Researcher: How does a nanobody grip a site where exposed aromatic and aliphatic side chains lie among charges of both signs? The target is a RelE/StbE family addiction module toxin from the Patescibacteria group.

Target: MQNKYFVYIPKKPRKSVIKIPQPWQKRILDVLTALETNPFLGEKMHADMADRRKIVIWPYRIIYRIKEKEGIIEVLEIDHRQNMPYK

Starting nanobody: QVQLQESGGGLVQAGGSLRLSCAASGISFINNFLAWYRQTPGKQRERIAIIDDNGMTQYVDSVKGRFTISRDDAKNTMYLQMNSLIPEDTAVYYCNLIRLEGGSSDNFWGRGTQVTVSS

Modelled complex:
Amino acid sequence: MQNKYFVYIPKKPRKSVIKIPQPWQKRILDVLTALETNPFLGEKMHADMADRRKIVIWPYRIIYRIKEKEGIIEVLEIDHRQNMPYK
Amino acid sequence: QVQLQESGGGLVQAGGSLRLSCAASGISFINNFLAWYRQTPGKQRERIAIIDDNGMTQYVDSVKGRFTISRDDAKNTMYLQMNSLIPEDTAVYYCNLIRLEGGSSDNFWGRGTQVTVSS
């Protein structure tokens, strides 16, 4: 049995990643692929975002959620660190 | 009431093909995930194919290249085309709809359809 997660990239973060210049775009996409088999790679977030994890690929950050029961990783944000409300 | 109903299962010889269908009422496929699971006696249900709301798909290795998941949101129906069937594909096949809701999710299941592949 493959214990592989499905990485879901909704419309908003997908539009964000398309605009990101190389080489950061490729690095981000490679990390998203790695989440299929390493879902807990990102650092747990705190407080009202404790169900989320982050990965920093400076100057960008990926925010995602693990739906463990469904085997799905939901990408919530891909954005420049200076544009995020919780830096 | 949400209802999912599979159809198209049956008995087929090895090397043959089947096409499964899943029709839904009480919920729209739009913006939702669709998946096929299968289960053999004594084992846990395994997800073999998934398709997201953008048409992106993923398959387990054992069916990749032989099975194709697709969706027709206008008909509220999804399909599993099963080619080059082998006896190990014998299982009950379940339709699954996943609705993501922020920090939670809803799962809806069909009743299952038996596929039996004879050698």

Modeller: It covers the target's Phe6, Tyr8 and Ile72, while CDR3 hydrogen-bonds to the target's Arg65, Lys67 and Glu70. Numbering is sequential along each chain. All structures and outcomes here are computed, with no experimental confirmation.

Researcher: Does tyrosine in place of Asp53, in CDR2, strengthen or weaken predicted binding?

Modeller: It weakens it greatly. Either residue packs against and hydrogen-bonds to target Tyr8, but binder Leu100 loses its contact with that ring. The added bulk may disturb the fit around it.

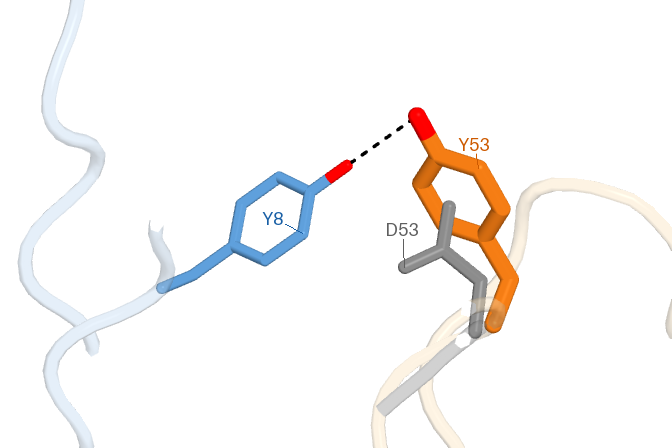
Tyrosine (orange) in place of Asp53 (gray), beside target Tyr8 (blue). In every panel, a dashed line is a polar contact in that particular model; some don't hold up in repeat predictions, and the text doesn't count them.

Researcher: Would arginine in place of Ile98, in CDR3, improve the working design?

Modeller: No, a large setback is predicted. Arginine gains a salt bridge to target Glu70, but both it and binder Ile50 lack the former packing against target Ile72, and two CDR3 hydrogen bonds disappear. A long, charged side chain seems to disrupt its neighbours.

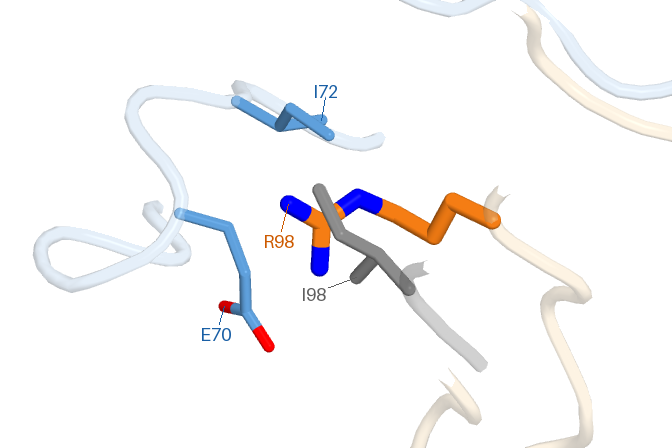
Arginine in place of Ile98, with target Glu70 and Ile72.

Researcher: Should a candidate with tyrosine in place of Ser104, in CDR3, bind worse?

Modeller: No, predicted binding is about the same. This position bonds to target Lys67 through its backbone, which either residue supplies. Serine stays.

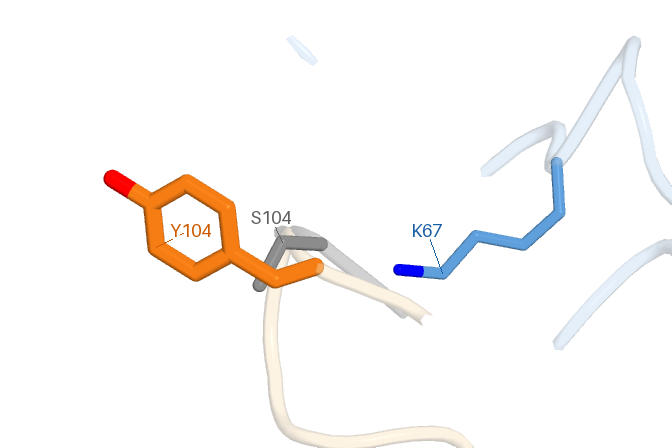
Tyrosine in place of Ser104, with target Lys67.

Researcher: Is threonine in place of Ile98 expected to strengthen or weaken binding?

Modeller: Neither, so isoleucine stays. Threonine gives up packing against target Glu70 and Ile72, and binder Leu100 leaves target Tyr8. A new hydrogen bond from binder Asn54 to the backbone of target Ile9 may compensate.

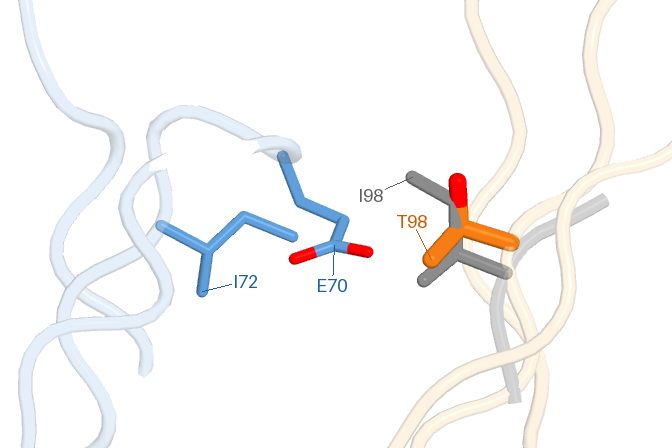
Threonine in place of Ile98, with target Glu70 and Ile72.

Researcher: Would glutamine in place of Asn54, in CDR2, be an improvement?

Modeller: Yes, a predicted improvement, and it joins the working design. Asparagine only grazes the target, whereas glutamine hydrogen-bonds to the target's Ile9 backbone and Arg14. One extra methylene probably brings the amide within reach.

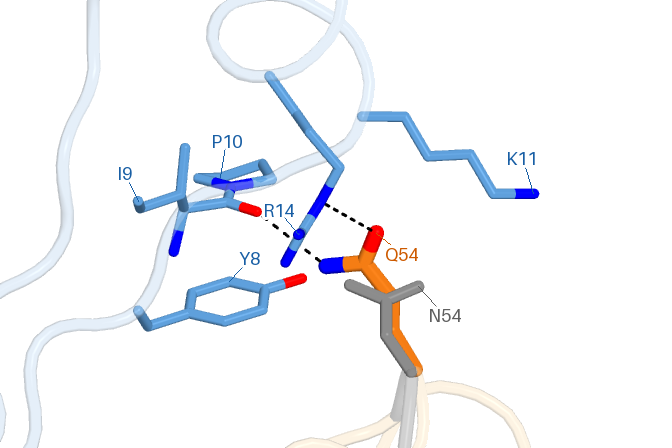
Glutamine in place of Asn54, with target Tyr8, Ile9 and Arg14.

Researcher: Should tyrosine in place of Asp52, in CDR2, make binding worse?

Modeller: Yes, far worse in the prediction. Aspartate sits against target Phe6 and Tyr8. The tyrosine candidate cannot be placed reliably on the target, so crowding is only a guess.

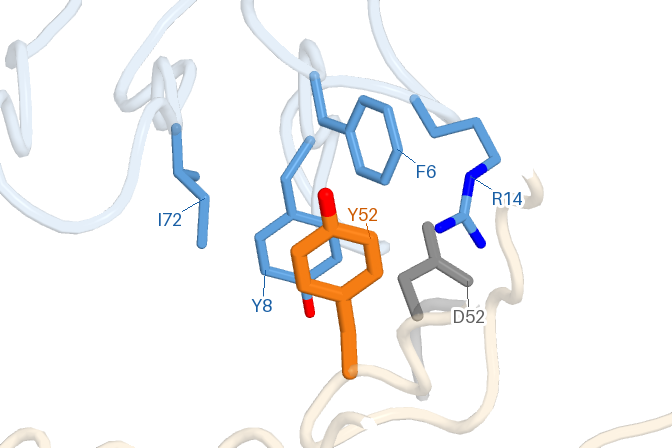
Tyrosine in place of Asp52, with target Phe6, Tyr8, Arg14 and Ile72.

Researcher: Does histidine in place of Asn107, in CDR3, strengthen or weaken binding?

Modeller: It is predicted to weaken it. A hydrogen bond to target Glu70 becomes simple packing. This mutation alone cannot distinguish the cost of losing that bond from the cost of accommodating a ring.

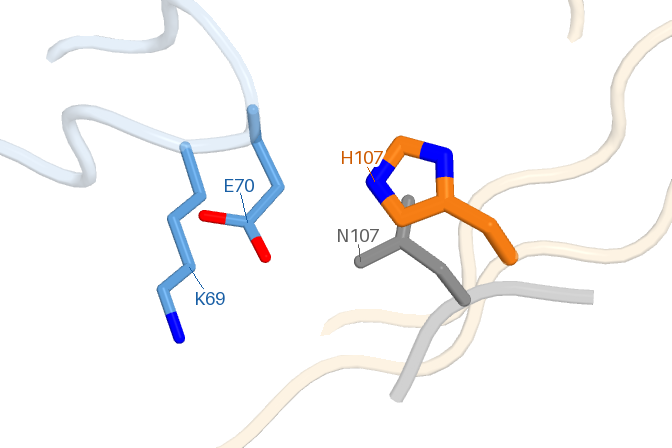
Histidine in place of Asn107, with target Lys69 and Glu70.

Researcher: Would switching to valine in place of Leu100, in CDR3, help?

Modeller: No, it is a predicted setback. Both residues rest against target Lys67, so the contacts leave this unexplained. Shorter, beta-branched valine may fill the space less well.

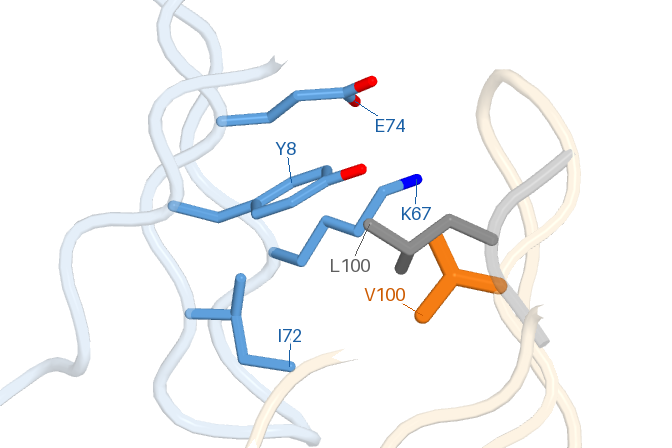
Valine in place of Leu100, with target Tyr8, Lys67, Ile72 and Glu74.

Researcher: Should the candidate with lysine in place of Gly103, in CDR3, bind worse?

Modeller: No, it is expected to bind better, and becomes the working design. Glycine only brushes target Arg65 and Lys67. Lysine packs against target Asp51 and bonds through its backbone to target Lys67. Packing, charge or a less flexible loop could each contribute.

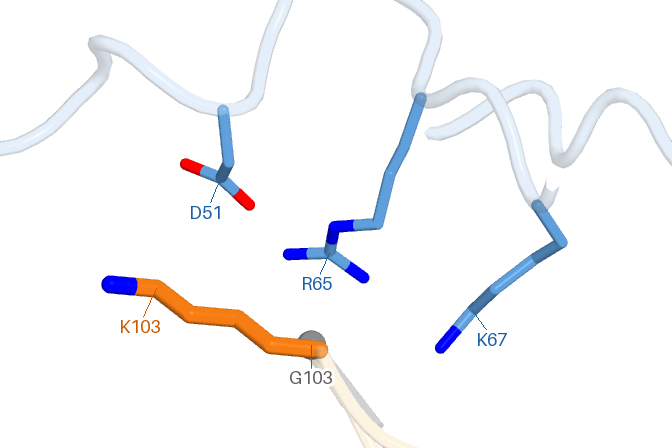
Lysine in place of Gly103, with target Asp51, Arg65 and Lys67.

Researcher: Does alanine in place of Asn107 tighten or loosen predicted binding?

Modeller: Neither, and asparagine stays. Alanine loses the hydrogen bond to target Glu70 and makes no lasting contact. That bond therefore looks dispensable, suggesting that histidine's trouble lies in its ring.

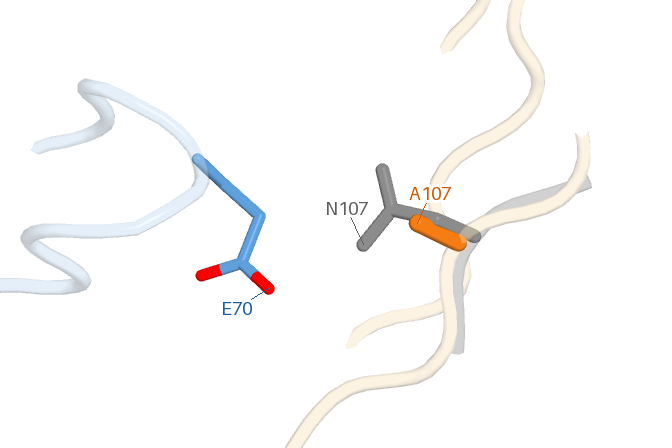
Alanine in place of Asn107, with target Glu70.

Researcher: Would asparagine in place of Ser105, in CDR3, improve the working design?

Modeller: No, the prediction is a setback. Serine hydrogen-bonds to target Glu70. Asparagine bonds to and packs against both Glu70 and Lys67 of the target, but binder Ser104 loses its backbone bond to that lysine. The extra contacts may come at the expense of loop geometry.

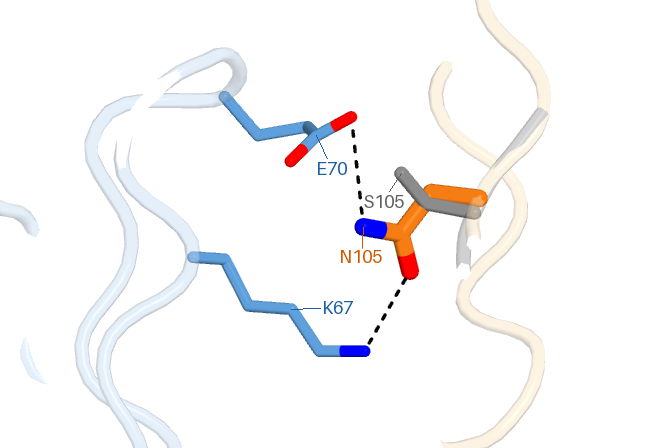
Asparagine in place of Ser105, with target Lys67 and Glu70.

Researcher: Should isoleucine in place of Phe33, in CDR1, leave binding worse?

Modeller: No, modelled binding is better, and the mutation is carried forward. Isoleucine keeps the packing against target Tyr8 and Ile72 but leaves target Phe6, while binder Gln54 gains packing against target Arg14. A smaller hydrophobic residue may let neighbouring CDR2 settle more comfortably.

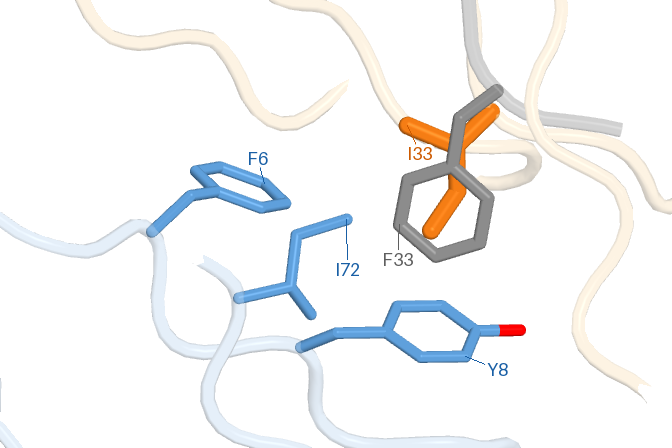
Isoleucine in place of Phe33, with target Phe6, Tyr8 and Ile72.

Researcher: Is glutamine in place of Asn107 predicted to strengthen or weaken binding?

Modeller: Neither, so the working design stands. Packing replaces the hydrogen bond to target Glu70, as with histidine, but a flexible amide may be easier to accommodate.

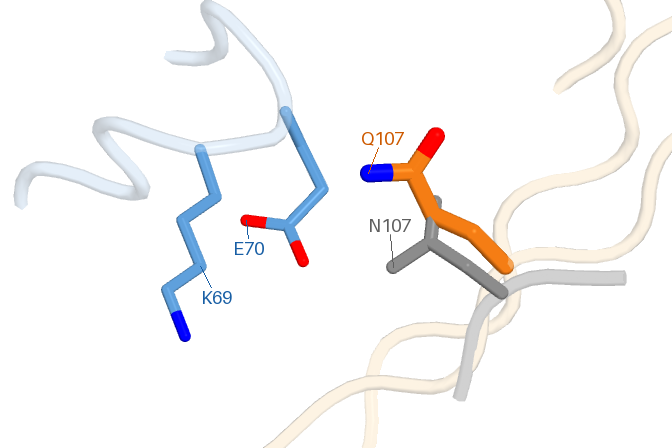
Glutamine in place of Asn107, with target Lys69 and Glu70.

Researcher: Would tyrosine in place of Asp52 improve the design now that it carries Ile33 and Lys103?

Modeller: No, it is again a large predicted setback. Tyrosine touches target Tyr8 but loses target Phe6. Despite some new packing elsewhere, binder Ile33 leaves target Ile72, and binder Gln54 and Gln58 lose their bonds to the target backbone. The ring probably pushes CDR2 out of position.

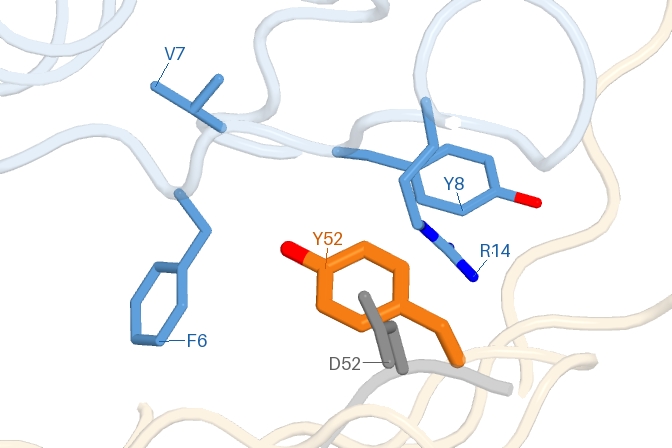
Tyrosine in place of Asp52, with target Phe6, Val7, Tyr8 and Arg14.

Researcher: Should a candidate with leucine in place of Lys103 bind worse?

Modeller: No, about the same by prediction, and lysine stays. Leucine keeps the contact with target Asp51 and the backbone bond to target Lys67, and adds packing against target Arg65. Positive charge thus seems unnecessary for the gain over glycine.

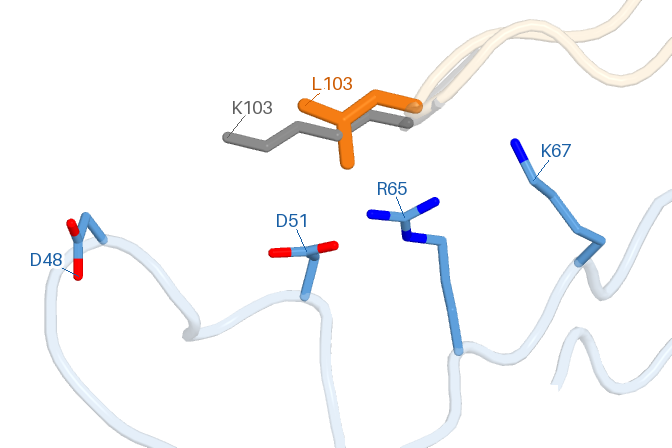
Leucine in place of Lys103, with target Asp48, Asp51, Arg65 and Lys67.

Researcher: Does lysine in place of Ser105 strengthen or weaken binding?

Modeller: It is predicted to weaken it. Serine now only skims target Lys67 and Glu70, and lysine finds no stable partner. Binder Asp52 gains a salt bridge to target Arg14, but binder Ile50, Leu100 and Gly102 lose contacts with target Ile72, Glu74 and Arg65, respectively. As with asparagine, a larger residue may shift the loop.

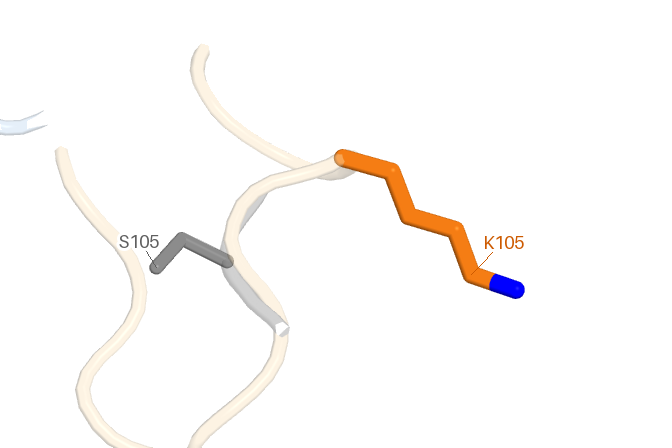
Lysine in place of Ser105, with the old binder laid onto the new pose and no target residue near enough to draw.

Researcher: Which design comes out best overall?

Modeller: The one with isoleucine in place of Phe33, glutamine in place of Asn54 and lysine in place of Gly103. It is predicted to bind far better than the start, with a confidently modelled interface.

Final nanobody: QVQLQESGGGLVQAGGSLRLSCAASGISFINNILAWYRQTPGKQRERIAIIDDQGMTQYVDSVKGRFTISRDDAKNTMYLQMNSLIPEDTAVYYCNLIRLEGKSSDNFWGRGTQVTVSS

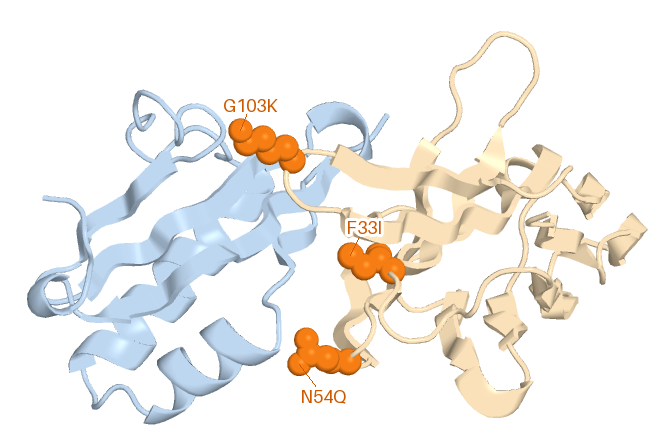
The final complex, with the target pale blue, the binder pale orange and the mutated side chains as orange spheres.

Researcher: What does this target want from a binder?

Modeller: The predictions favor aliphatic side chains around the target's Phe6, Tyr8 and Ile72, supplied by binder Ile33, Ile50, Ile98 and Leu100, with compact Asp52 and Asp53 alongside. They also favor hydrogen bonds to the target backbone from binder Arg47, Gln54 and Gln58, with position 54 long enough to bond to target Arg14 too.

In CDR3, the backbone of positions 102 to 104 holds target Arg65 and Lys67. Position 103 does better with lysine or leucine than with glycine, and 105 prefers small serine. Position 104 tolerates tyrosine, 98 threonine, and 107 alanine or glutamine.

The predictions argue most strongly against tyrosine at binder positions 52 and 53 and arginine at 98, and also against valine at 100, asparagine or lysine at 105, and histidine at 107. A new salt bridge or hydrogen bond appears to be a poor trade when it unsettles the surrounding contacts.